# Mutational analysis of a minibinder against GreA

The target was transcription elongation factor GreA from the SAR202 cluster, possibly a single domain of it.

Target sequence: MHSGSQLSQEGYDRLVAQLEDLKDQRALVLEDIKRAMADKDFRENAPLDAAKDQQGIIELRIRELEASINNAQILPVGASSKVARSSVGAKITLKDTNSGKTVAYTLVDVREADVTEGKISTTSPVGQALLDRSVGDEVTINVPKGTLRYQVQRITGIS

Starting minibinder: SSELRRIIRKLAKAIIREAPDPEEAQATIEAIFFGSENEEEIIEELIEYLIELIGEERARRIIREILEEQ

Modelled complex:
Amino acid sequence: MHSGSQLSQEGYDRLVAQLEDLKDQRALVLEDIKRAMADKDFRENAPLDAAKDQQGIIELRIRELEASINNAQILPVGASSKVARSSVGAKITLKDTNSGKTVAYTLVDVREADVTEGKISTTSPVGQALLDRSVGDEVTINVPKGTLRYQVQRITGIS
Amino acid sequence: SSELRRIIRKLAKAIIREAPDPEEAQATIEAIFFGSENEEEIIEELIEYLIELIGEERARRIIREILEEQ
């Protein structure tokens, strides 16, 4: 089955940067392994065990990220224009109906997600609540600590 | 603050790196962010989650490294 994650160009570039960062981390872990092996007490070498565990995690992440990059489908460059409904790549502006405060989030593939940058995964419960919405819609998001209520004020994205 | 957001980002990256299911981990991080009142609460919840994933001893090493590289 041919299926690829839909990514913006910025998202693709970030995955490539993440891959390069992981490769740098791999090199550092290899140096840690070399240093730990220079210690002749291999029988109780906790630093070596930790470094090998980290190596395995990093190698798995590299494989996963390479697959994502190789299967990526880059979405067409979109102008920042108003669109009727939210979808992958869209920026959705929300008003908290209790506080009146306005926030904005961009809907992205899980591999592009970074909540501190306002990028929300489309596969998460939060992201799912924000997909396929129109301006004026009332959105309820249930999180363990309570229920959040928003009204969609603006949707901009790929034209 | 920019320092607290940097710590949050590094914690989130560590959680995604360590989690057996990165998609579930991302959803949990988002729920913590949306359900918390401030950045300090987010950090506390992310730390607690990391401990659940990999145990207190390994989590403490990662957290110490993040805090010391400020």

All structures and rankings here come from computed predictions, not from measurements of binding.

## Binder helix 2 and its neighbours

The mutant F33L+F34L ranked far lower than the starting design, which served as the first template (the best design so far). In binder helix 2, F33 had rested on target V115, and F34 against target Y105, I120, V126 and L148. With leucines, no reliable binding arrangement emerged. Leucine is hydrophobic but smaller and not flat, so one or both sites may have needed an aromatic ring.

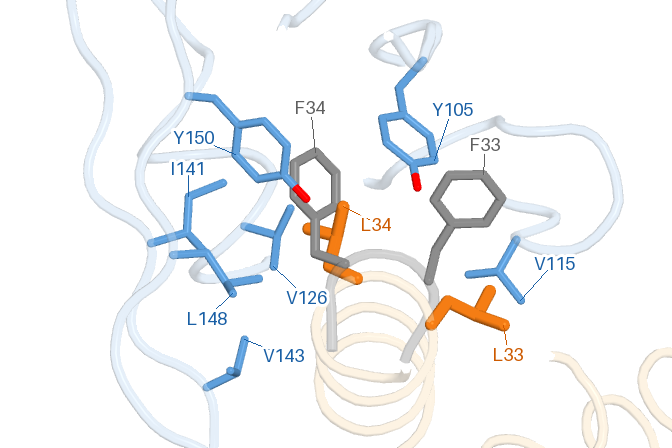
F33L+F34L near target Y105, V115, V126 and L148, with old side chains gray, new ones orange and target residues blue. Only one of the repeated predictions is pictured each time, with dashes for its possible hydrogen bonds; the text follows the consensus of the predictions, so the two can differ.

F33L+E68A also underperformed badly in silico, and its placement on the target was again uncertain. Binder E68, in helix 4, had made no consistent target contact. Suspicion therefore fell on the shared F33L and weaker coverage of target V115, although that mutation was never tested alone.

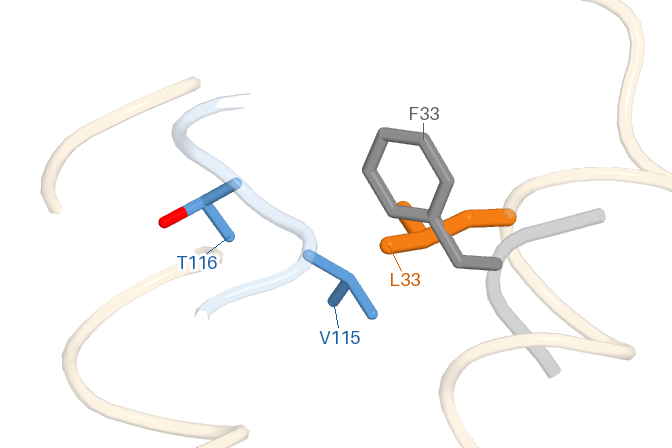
F33L beside target V115 and T116.

R5M+Q26L ranked higher and became the template. In helix 1, R5 had only grazed target T116, whereas the flexible, nonpolar M5 packed against it. In helix 2, L26 kept glutamine's contact with target A113 but lost V110. Binder I8 withdrew from target T116, while binder R9 traded its hydrogen bond to T116 for packing and lost its salt bridge to target D114. Better nonpolar coverage of T116 may have outweighed these losses.

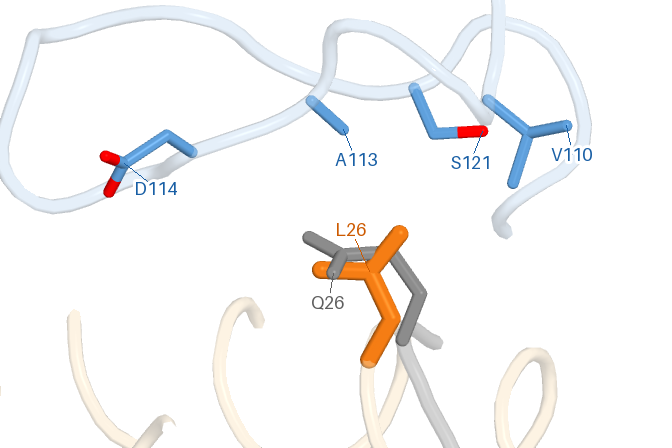
Q26L near target V110, A113 and D114.

## The binder's contacts around target V143 and K145

I29M+E45D outperformed the template in silico and was carried forward. M29 in helix 2 merely brushed target V115, as isoleucine had. In helix 3, the shorter D45 preserved the salt bridge to target K145 but gave up glutamate's packing against it. These contacts did not explain the gain.

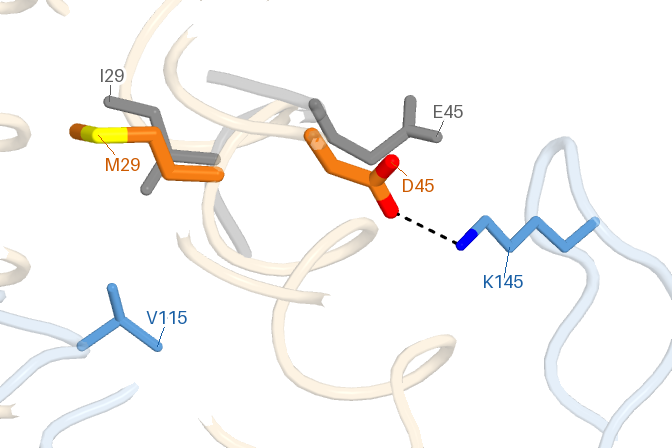
I29M+E45D with target V115 and K145.

R9Y+G35A was predicted to be very harmful. Tyrosine scarcely reached target T116, on which arginine had packed, and it removed a positive charge near an acidic target loop. In helix 2, A35 packed on target V143, which glycine had only skimmed. Binder A27 and F34 gained contacts with target S124 and L94, respectively, but binder E23 lost its hydrogen bond to target T123. The losses presumably mattered more.

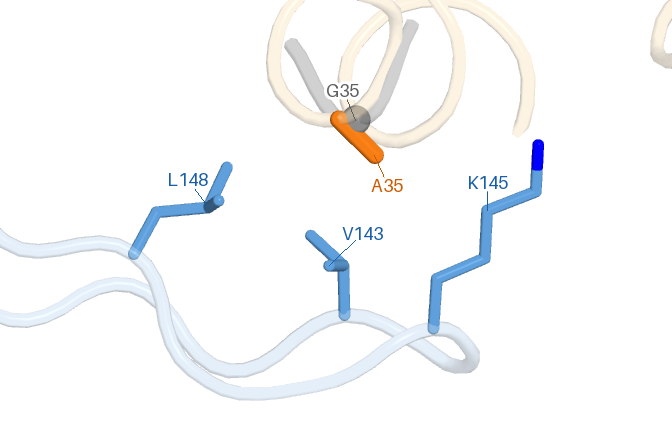
G35A near target V143, K145 and L148.

E23M+E41D ranked far below the template. In helix 2, M23 still lay against target V110 but could not replace glutamate's hydrogen bond to target T123. In helix 3, D41 lost the salt bridge to target K145, probably because aspartate was too short to reach it. Either loss could have been responsible, and a new contact between binder F34 and target L94 did not compensate.

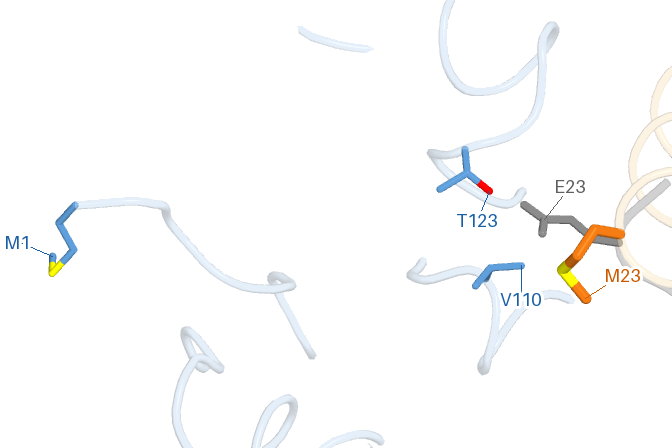
E23M near target M1, V110 and T123.

A31V+G35N was predicted to be neutral, and the template was retained. V31 in helix 2 touched target V143, as alanine had. N35 packed along target V143, P144 and K145 and hydrogen-bonded to the K145 backbone, showing that this site could accommodate a side chain. However, the binder shifted: its F34 exchanged target I120 for L148, and its D45 lost the salt bridge. Gains and losses apparently cancelled.

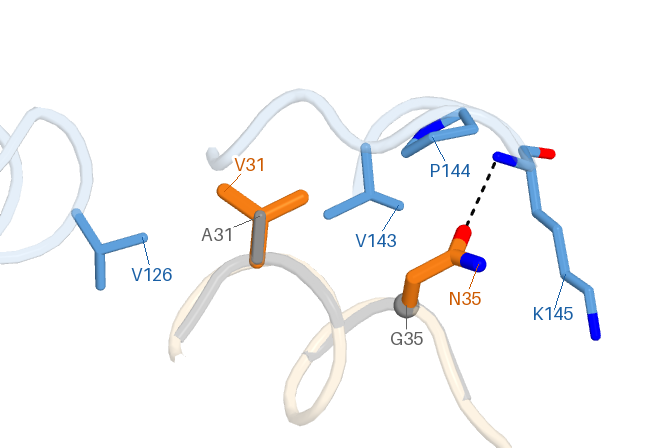
A31V+G35N near target V143, P144 and K145, with the old binder overlaid on the new pose.

## Binder helices 1 to 3 along the target's strands and loops

E30K+F34Y ranked far lower, and no dependable complex was modelled. Binder E30, in helix 2, had packed on target V115 and I120 while hydrogen-bonding to S124 and the S121 backbone. Lysine reversed the charge and could not accept such bonds. Tyrosine added a hydroxyl where F34 had met target Y105, I120, V126, I141 and Y150, a largely hydrophobic pocket. Either mutation could have disrupted the fit.

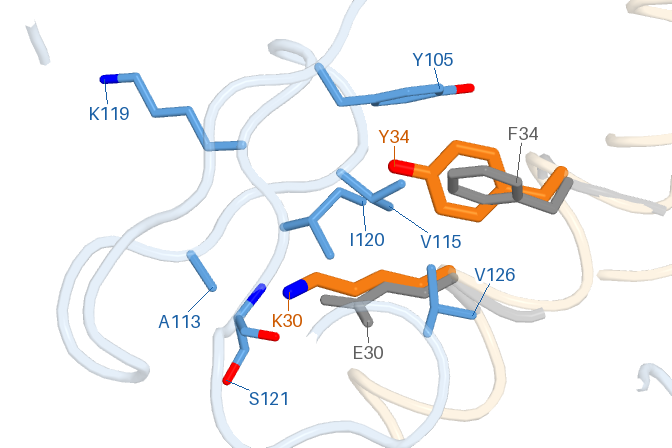
E30K+F34Y near target Y105, I120, S121 and V126, with the mutant overlaid on the template's pose.

F34K+D45Y was likewise predicted to be severely harmful and gave no trustworthy placement. Lysine replaced the ring in the hydrophobic pocket with a charge, which is usually costly to bury. Tyrosine removed the carboxylate that had paired with target K145. The two effects could not be separated.

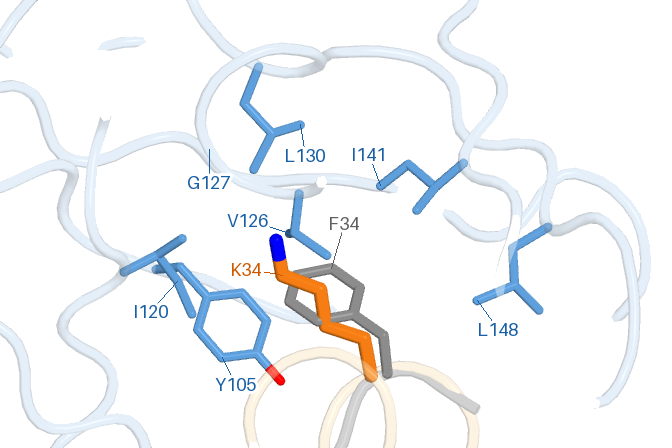
F34K near target Y105, I120, V126 and I141, with the mutant overlaid on the template's pose.

R9Y+D45W underperformed by a wide margin in silico. W45 leaned on target P144 in place of the salt bridge to K145, and binder F34 picked up target L94. As in the earlier R9Y mutant, Y9 hardly met target T116 and binder E23 lost its bond to target T123. This recurrence implicated tyrosine at position 9, without clearing the tryptophan.

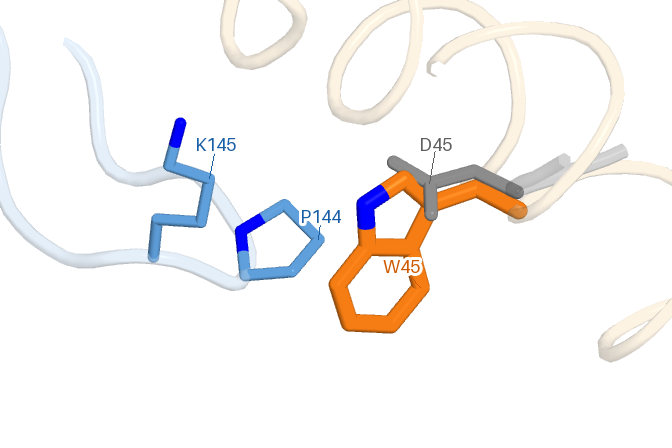
D45W beside target P144 and K145.

I8L+F34Y fell far below the template in rank, with no well-defined binding mode. Binder I8, in helix 1, had been only marginally in contact with target T116, and leucine was a conservative replacement. F34Y was thus the likelier cause, suggesting that the pocket tolerated even an added hydroxyl poorly.

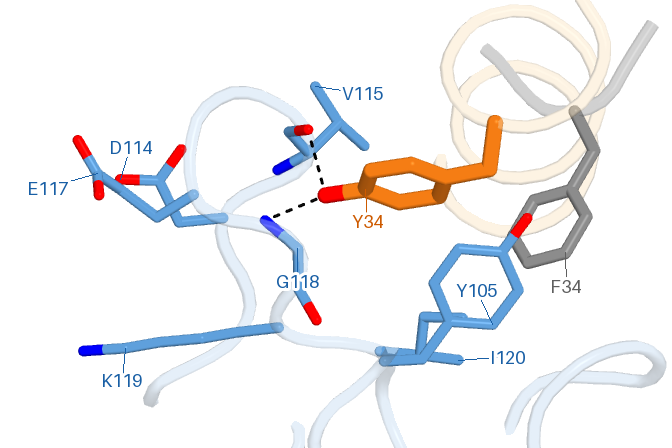
F34Y near target Y105, V115, K119 and I120.

R9K+A31F was predicted to be helpful and became the template. K9 kept the packing on target T116 and added a salt bridge to E117. Where A31 had reached only target V143, F31 spread across P125, V126, V143 and P144. The broad ring plausibly covered a nonpolar patch that alanine and valine were too small to span, though the salt bridge may also have contributed.

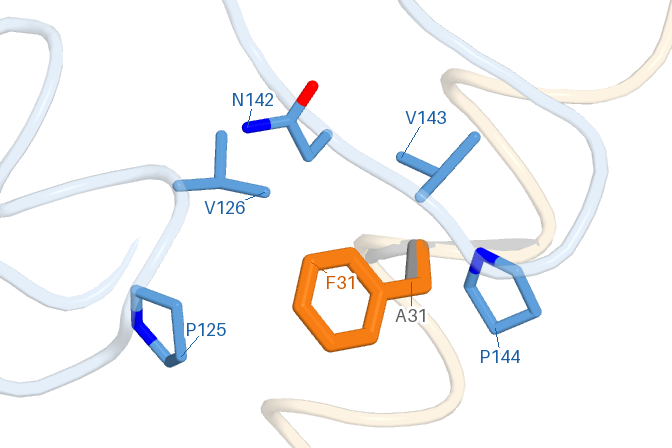
A31F near target P125, V126, V143 and P144, with the old binder overlaid on the new pose.

E30R+E41Q ranked far lower. The binder adopted a different pose, in which R30 abandoned glutamate's hydrogen bonds to target S121 and S124, packed on V103 and Y105, and bonded to Y105 and the A104 backbone. The uncharged Q41 lost contact with target K145. As with lysine, a hydrogen-bond donor at position 30 seemed a poor substitute for an acceptor.

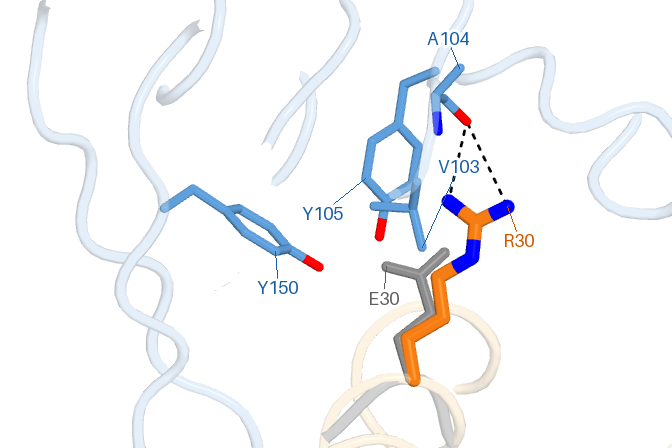
E30R near target V103, A104 and Y105, with the old binder overlaid on the new pose.

## The binder's contacts around target A113 to T116

R17T+F33Y underperformed in silico, though less severely than the F33L mutants. In helix 1, R17 had made a backbone hydrogen bond with target R61, whereas T17 had no lasting contact. Y33 packed on target V115 and T116 just as phenylalanine had. The ring appeared to preserve the fit, and the cost could have come from the lost bond or the added hydroxyl.

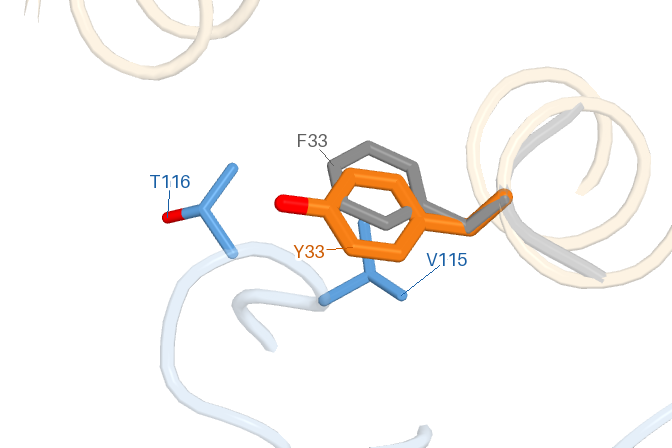
F33Y beside target V115 and T116, with the old binder overlaid on the new pose.

L26Q+E52K ranked above the template and replaced it. The restored Q26 retained target A113 and added D114, an acidic neighbour that might suit an amide better than leucine. This suggested that Q26L had not driven the earlier gain. Position 52 in helix 3 stayed clear of the target before and after, although its charge reversal could have acted indirectly.

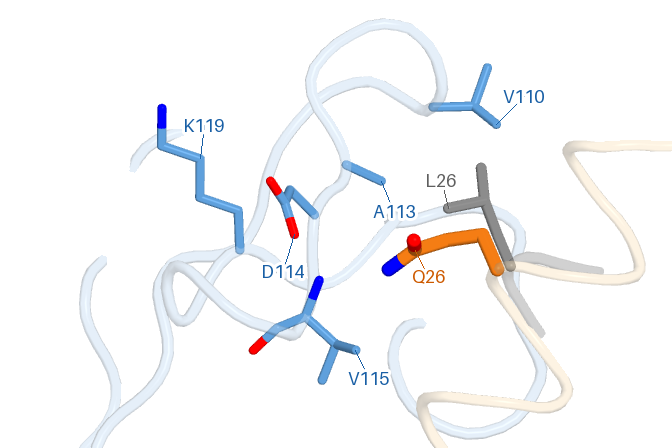
L26Q near target V110, A113 and D114.

E30F+F31Y was predicted to be strongly harmful. F30 packed on target Y105, D114, V115, K119 and I120 but could not form glutamate's hydrogen bonds. Y31 held target V126 and V143 while losing P125 and P144. Although binder M29 also settled onto target V115, the new packing apparently did not make up for these losses.

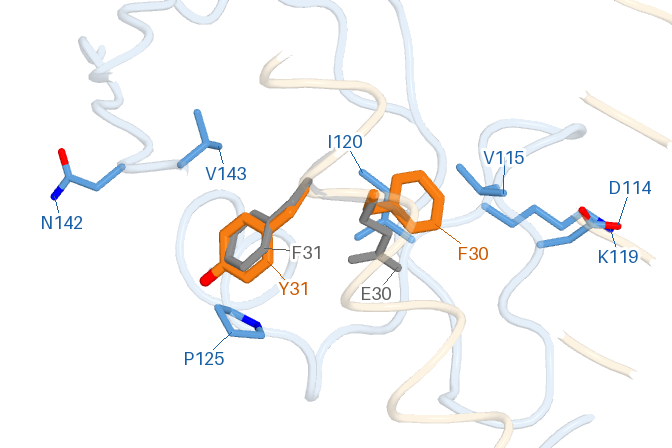
E30F+F31Y near target V115, I120, P125 and V143.

## What the predictions favored at the GreA surface

The best design was the L26Q+E52K mutant, which differed from the start by R5M+R9K+I29M+A31F+E45D+E52K. It ranked far higher than the starting design, and its interface was modelled with confidence.

Best design: SSELMRIIKKLAKAIIREAPDPEEAQATMEFIFFGSENEEEIIEDLIEYLIKLIGEERARRIIREILEEQ

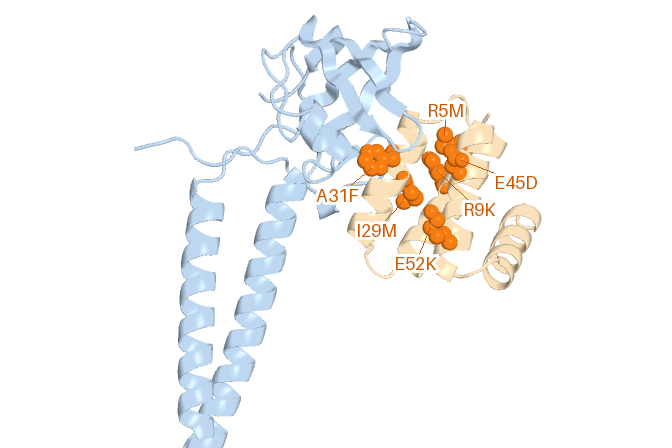
The final complex, with the target pale blue, the binder pale orange and side chains that differ from the start as orange spheres.

Because mutations were made in pairs, the preferences at single positions remained inferences. The predictions favored an interface centred on binder helix 2, with three phenylalanines: F34 in the pocket of target Y105, I120, V126, I141 and Y150, F33 over V115 and T116, and F31 across P125, V126, V143 and P144. Beside them, binder E30 supplied a carboxylate to accept hydrogen bonds from target S124 and the S121 backbone.

Around this core, the predictions favored complementary charges: binder K9 against target E117, and binder E41 and D45 against target K145, with glutamate's longer reach preferred at 41. Binder Q26 suited target A113 and D114, and binder E23 rested on target V110.

The substitutions to avoid were those found only in lower-ranked mutants: leucine at 33 or 34, lysine at 34, tyrosine in place of any of the three phenylalanines, basic or aromatic residues at 30, and aromatic residues at 9 or 45. Added bulk was favored where it covered a nonpolar patch, but not where it displaced a hydrogen bond or salt bridge.